Mutating a nanobody against a LuxR family regulator

The target is a LuxR family transcriptional regulator from Actinomycetes.

Target sequence: MGPDARLDRLTDRESAVLALVAAGRSNPAIARELHVSLSAVEKHVNAIFQKLELQPGPDTHRRVAASVAYLRDRP

Starting nanobody, numbered sequentially along the chain: EVQLVESGGRLVRTGGSLRLSCAASGRPFIIVFVGWFRQAPGKEREVVAAIFTTLGATWHADFVKGRFTISRDNAKNTVYLQMNSLKPEDTAVYYCAALAYDRNSGKLLRYWGQGTQVTVSS

Structure prediction before any mutation:
Amino acid sequence: MGPDARLDRLTDRESAVLALVAAGRSNPAIARELHVSLSAVEKHVNAIFQKLELQPGPDTHRRVAASVAYLRDRP
Amino acid sequence: EVQLVESGGRLVRTGGSLRLSCAASGRPFIIVFVGWFRQAPGKEREVVAAIFTTLGATWHADFVKGRFTISRDNAKNTVYLQMNSLKPEDTAVYYCAALAYDRNSGKLLRYWGQGTQVTVSS
Repeated sequence: MGPDARLDRLTDRESAVLALVAAGRSNPAIARELHVSLSAVEKHVNAIFQKLELQPGPDTHRRVAASVAYLRDRP
Repeated sequence: EVQLVESGGRLVRTGGSLRLSCAASGRPFIIVFVGWFRQAPGKEREVVAAIFTTLGATWHADFVKGRFTISRDNAKNTVYLQMNSLKPEDTAVYYCAALAYDRNSGKLLRYWGQGTQVTVSS
């Protein structure tokens, strides 16, 4: 994981989804909270991972990298 | 307010073992994610291992895989980093960091500890 936080590349919806991922919410829980389909959440999560340059792999690895990106984002 | 306090860093020989602790205190909060990071002189801080506290899912960086293990004692709000087979390149200040849900603000907040020094001699 590089030091570069790429959160500025996210859409407003993607940023909301990232915050819920970082809070440890499952994709179904995110779908319920945002009132969207599970498939829409899955697409947003994949887009976030691509924009954060996270390689395909186990879900845990990619979610950890997203949470680390959130931790390192400094206003 | 959350406070994170690392402990356990010290001087050890190559091949030795060490266990770091990250104790969290303060109210009101729900810790959802804890990561161990390290920073050697002149280098960027890098993530070593992490845990999602609600699901118990753990992750370890490839450079420590098989040697370091993150774990949590939920009863004590403490996260550990067991470090085995230590090498001189593991010498660094080790920090814990957490994402915590703050009920008062309704926000997911970031907290960093002050660090604990680990030195691995040849």

Every structure and binding outcome here comes from computation rather than experiment.

Does the mutation L99M reduce the binder's affinity for the target?

Prediction: Yes, affinity seems to decrease. The binder's Leu99, in CDR3, sits against the target's Ala22, Ser67, Tyr70 and Leu71. The methionine variant cannot be placed reliably, but branched leucine may fit this patch better than a flexible chain. The starting design remains the baseline.

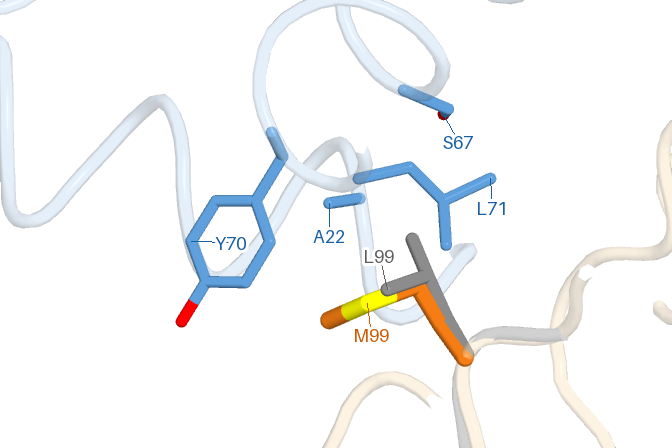
L99M laid onto the earlier pose, with the old side chain gray, the new one orange, and target Ala22, Ser67, Tyr70 and Leu71 blue. These views use one predicted model apiece and draw its polar contacts as dashes; the text goes by what most predictions agree on, which may be fewer bonds.

With F52Y, would the binder hold the target more firmly?

Prediction: Yes, more firmly. In CDR2, Phe52 touches target Arg63 and Val64. Tyrosine keeps the ring and adds a hydroxyl, forming hydrogen bonds to the target's Ser67 and Arg63 backbone while also reaching Ala22 and Gly24. This variant becomes the baseline.

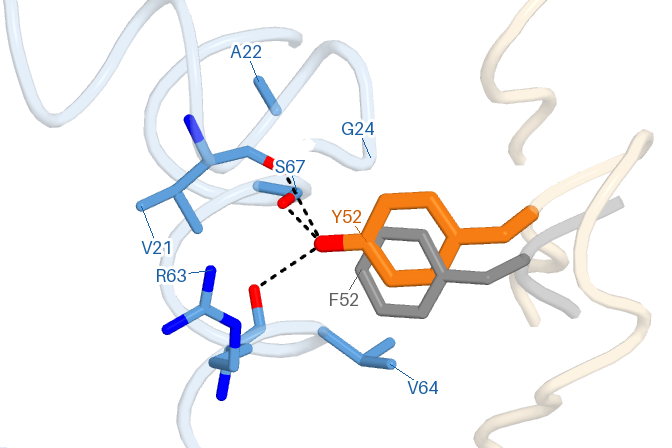
F52Y beside target Ala22, Gly24, Arg63, Val64 and Ser67.

Does I30D+V32S+A57N+Y101W outperform the baseline at binding?

Prediction: Yes, it outperforms. In CDR1, Ser32 keeps valine's contact with target Ala23 and adds a hydrogen bond to the Ala22 backbone. In CDR3, Trp101 lies against target Leu20 and Ala23, whereas tyrosine only grazed Arg25. Asn57 in CDR2 newly meets target Val64, while Asp30 makes no lasting contact. No single mutation can be credited, and all four carry forward.

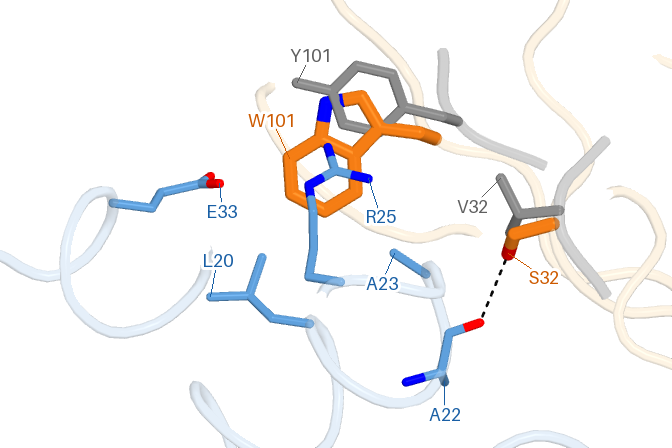
V32S and Y101W beside target Leu20, Ala22, Ala23 and Arg25.

Is Y52W+R110Y affinity-enhancing, affinity-reducing or affinity-neutral?

Prediction: Strongly affinity-reducing. The binder gives up Tyr52's hydroxyl and the charge on CDR3's Arg110, which forms a salt bridge with target Asp73. No dependable pose emerges, so either loss, or tryptophan's bulk, could be responsible.

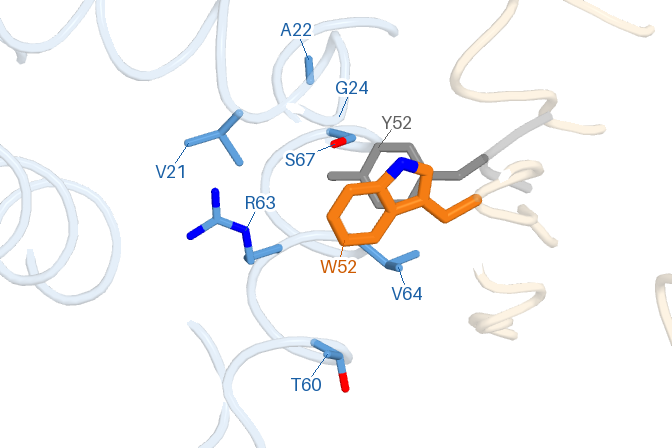
Y52W beside target Val21, Arg63, Val64 and Ser67.

What does L55T do to binding?

Prediction: Binding becomes much weaker. Leu55 in CDR2 only brushes target Gly24, and threonine finds no steady partner. Nearby, however, binder Tyr52 loses its hydrogen bond to target Arg63, and binder Asn57 leaves target Val64. Leucine may therefore help shape the loop.

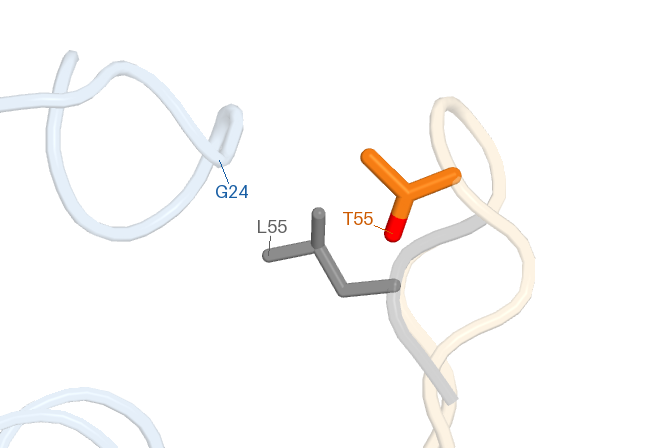
L55T beside target Gly24.

Which binds more tightly, F33E+N57Q or the baseline?

Prediction: The baseline, by far. Phe33 in CDR1 nestles among target Val64, Ser67, Val68 and Leu71, while Asn57 touches only target Val64. The variant has no reliable placement. Burying a charged glutamate against this mostly nonpolar surface is a plausible cause, though it is not tested alone.

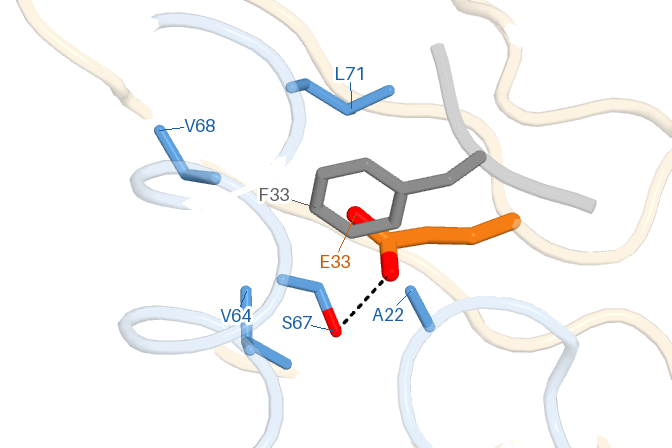
F33E beside target Val64, Ser67, Val68 and Leu71.

Does F33L+Y52N+N104S+L108A reduce affinity?

Prediction: Yes, affinity seems to fall sharply. Leu33 keeps most of phenylalanine's contacts, but Asn52 loses tyrosine's hydrogen bonds and merely skims target Val64. In CDR3, Leu108 spans target Ala19, Ala22, Ala23 and Tyr70, whereas alanine reaches only Ala23. Binder position 104 has no steady contact either way. The shorter side chains probably leave too much surface uncovered.

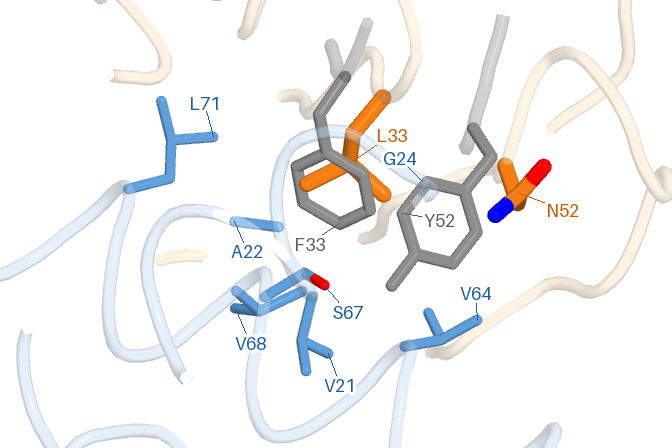
F33L and Y52N beside target Val64, Ser67, Val68 and Leu71.

Would F33L+N57D give a firmer hold?

Prediction: No, about as firm as before. Leu33 keeps target Ser67 and Leu71 but lets go of Val64 and Val68, and Asp57 only grazes target Thr60 and Val64. Leucine thus seems tolerable, suggesting that the previous variant suffers mainly from its other mutations. The baseline stays.

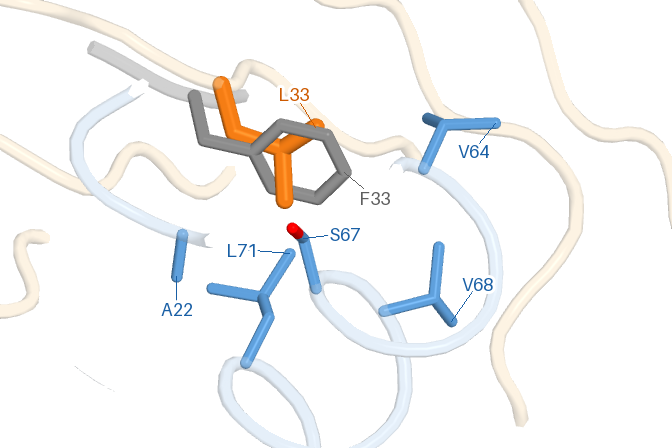
F33L beside target Val64, Ser67, Val68 and Leu71.

Does F33R+L108F bind better than the baseline?

Prediction: No, it underperforms badly. Binder Phe33 and Leu108 both cover largely nonpolar patches. Arginine brings charge to one and phenylalanine brings bulk to the other, but without a trustworthy pose the cause stays uncertain.

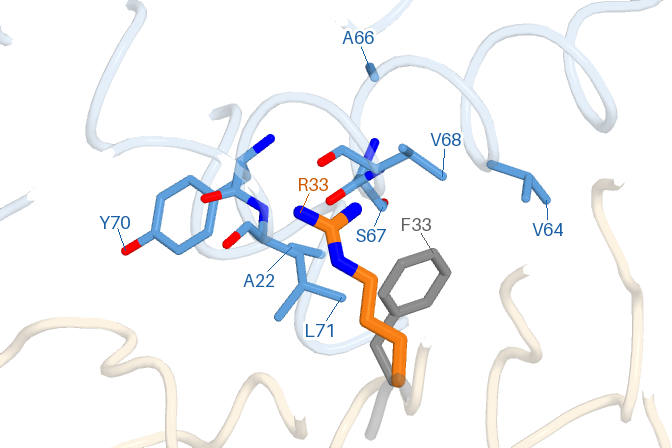
F33R laid onto the earlier pose, beside target Val64, Ser67, Val68 and Leu71.

Does F33Q+Y52S+N57M+A97L enhance affinity, reduce it or leave it alone?

Prediction: It reduces affinity. Gln33 loses target Val64 and Val68, and Ser52 keeps none of tyrosine's contacts. Met57 extends to target Thr60 and His61, while Leu97 in CDR3 touches target Leu71 as alanine does. The added contacts apparently cannot make up for the missing rings.

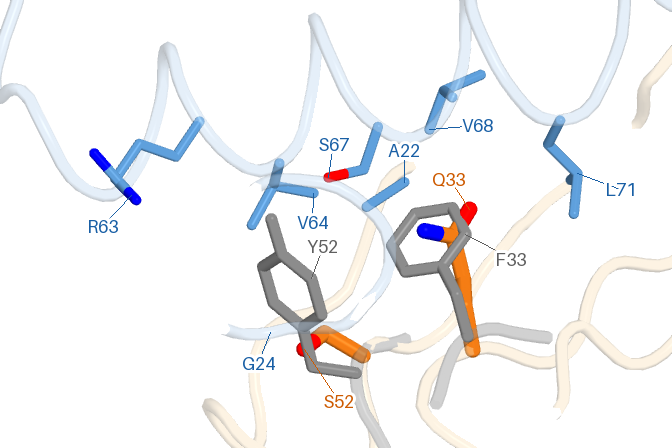
F33Q and Y52S beside target Arg63, Val64, Ser67, Val68 and Leu71.

What consequence does S32T+T58D+W101F+L108I have for binding?

Prediction: Binding becomes weaker. Thr32 preserves serine's hydrogen bond, but Phe101 loses target Ala23, and Ile108 loses target Ala22, Ala23 and the backbone hydrogen bond to Tyr70. In CDR2, Asp58 gives up threonine's faint touch on target Val64. Thinner coverage of the target's alanines may explain the decline.

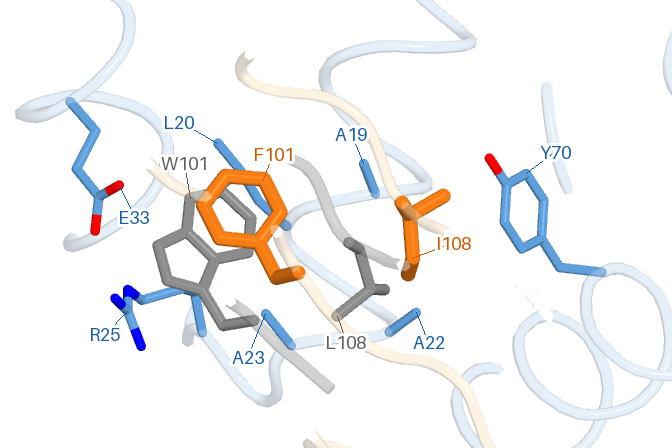
L108I and W101F beside target Ala19, Leu20, Ala22, Ala23 and Tyr70.

Between P28T+T58A and the baseline, which binds more tightly?

Prediction: The variant does. Position 28 in CDR1 has no steady contact before or after, and Ala58 grazes target Val64 as threonine does. Elsewhere, binder Arg110 moves a hydrogen bond from the backbone of target Tyr70 to that of Leu71 and loses its salt bridge. These contacts do not clearly explain the gain. Both mutations join the baseline.

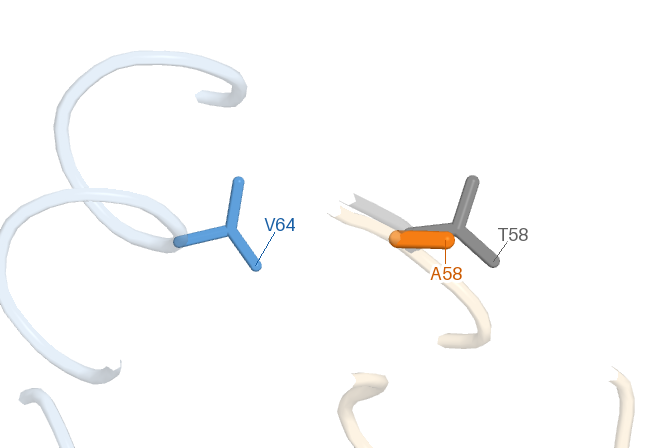
T58A beside target Val64.

Does S32G+F33Y+Y52H+L108Y lower affinity?

Prediction: Yes, affinity seems to drop steeply. The binder loses the hydroxyls of Ser32 and Tyr52, both hydrogen-bonding residues, and gains hydroxyls at 33 and 108, which face mostly nonpolar surface. That mismatch may matter, although no credible pose confirms it.

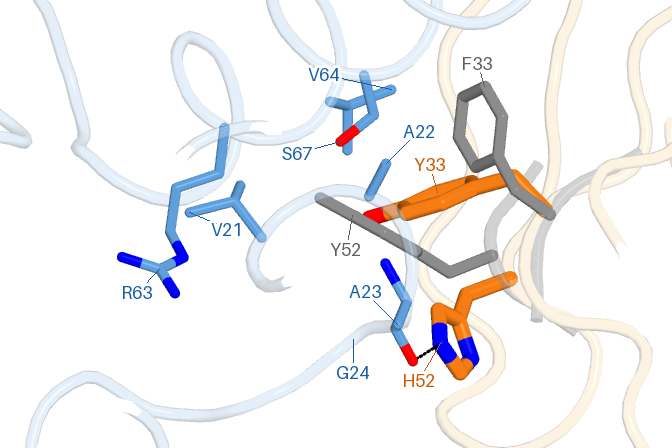
F33Y and Y52H beside target Ala22, Arg63, Val64 and Ser67.

With F33K+Y52L+A98V+L99Y, would the binder grip more firmly?

Prediction: No, far less firmly. The binder adopts a different pose. Lys33 leaves phenylalanine's patch to hydrogen-bond with the backbone of target Tyr70 and Asp73, and Leu52 shifts onto target Ser67 and Leu71. Tyr99 moves to target Pro75, and Val98 loses alanine's light touch on target Leu71. The original side chains probably help set the binder's orientation.

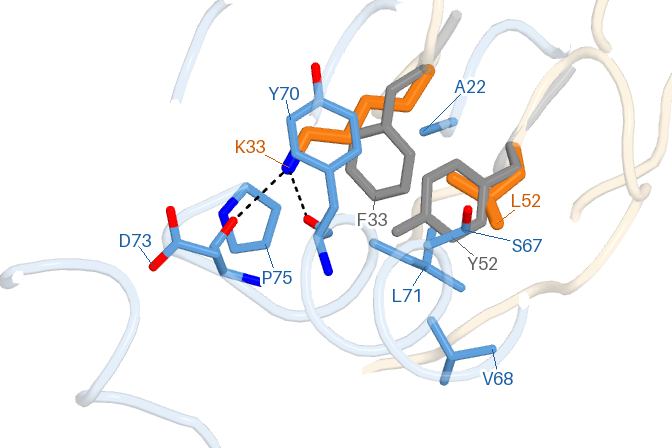
Y52L and F33K, with the old binder laid onto the new pose, beside target Ser67, Tyr70, Leu71 and Asp73.

Does V34M+G35F+A97Y+L99Q outperform the baseline?

Prediction: No, it falls far short. Binder Val34 and Gly35 in CDR1 and Ala97 in CDR3 lie just within reach of target Leu71, so larger residues may crowd it. Glutamine also puts a polar group where Leu99 meets target Tyr70 and Leu71. With no settled pose, both explanations remain tentative.

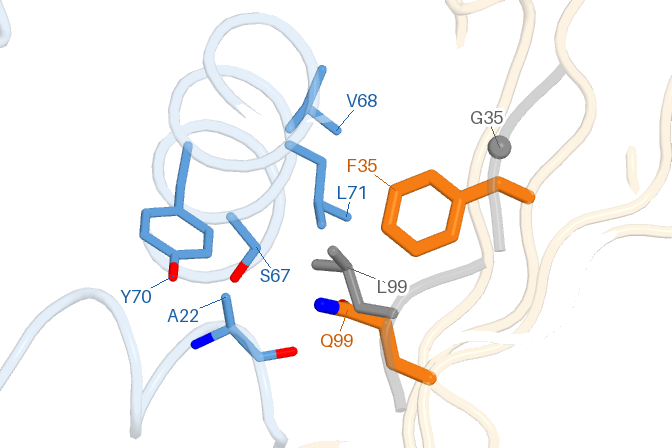
L99Q and G35F beside target Val68, Tyr70 and Leu71.

Is S32V+F33Q+A97H+L99I affinity-enhancing, affinity-reducing or affinity-neutral?

Prediction: Strongly affinity-reducing. Val32 lacks serine's hydroxyl, and Gln33, His97 and Ile99 all change the binder's surface around target Leu71. The complex cannot be modelled with confidence, but added polarity and altered shape may spoil that fit.

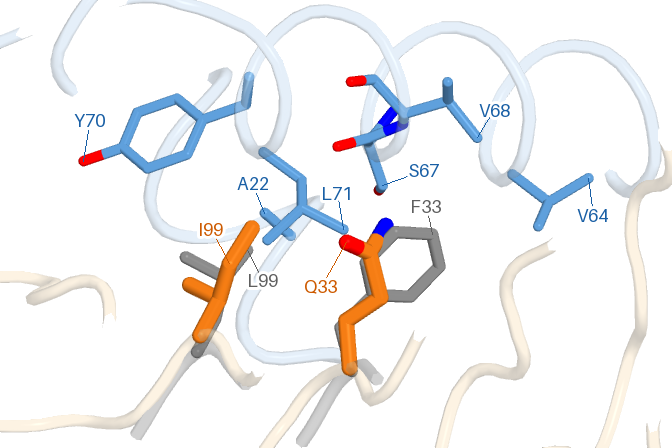
F33Q and L99I laid onto the earlier pose, beside target Val64, Val68, Tyr70 and Leu71.

The best design carries P28T+I30D+V32S+F52Y+A57N+T58A+Y101W. Its interface is modelled with confidence, and it is predicted to bind far better than the starting nanobody.

Final sequence: EVQLVESGGRLVRTGGSLRLSCAASGRTFDISFVGWFRQAPGKEREVVAAIYTTLGNAWHADFVKGRFTISRDNAKNTVYLQMNSLKPEDTAVYYCAALAWDRNSGKLLRYWGQGTQVTVSS

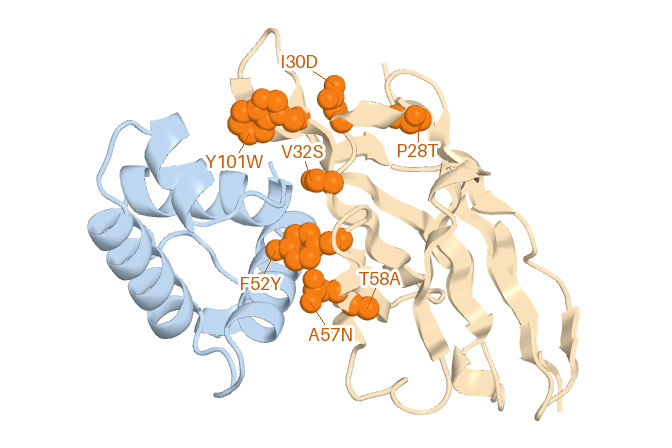
The final complex, with the target pale blue, the binder pale orange and side chains that differ from the start as orange spheres.

The predictions favor a binder that covers the target's nonpolar helical surface and hydrogen-bonds to its exposed backbone. Tyrosine at binder position 52 has the clearest support, combining packing with hydrogen bonds to the target's Ser67 and the backbone of Val21 and Arg63. Position 33 suits phenylalanine, with leucine apparently tolerated, and position 32 suits a small hydroxyl-bearing residue beside target Ala22.

Leucines at binder positions 99 and 108 are favored around target Tyr70, as is tryptophan at 101 against target Leu20. The binder's Phe37, Val47 and Trp59 add nonpolar contacts but are never varied, and its Arg110 bonds to the target backbone without apparently needing a salt bridge. The predictions argue against L99M and L55T individually. Less certainly, because these mutations come in groups, they discourage charged or polar residues at 33, replacing Tyr52 or Leu108, and crowding target Leu71 with bulky side chains.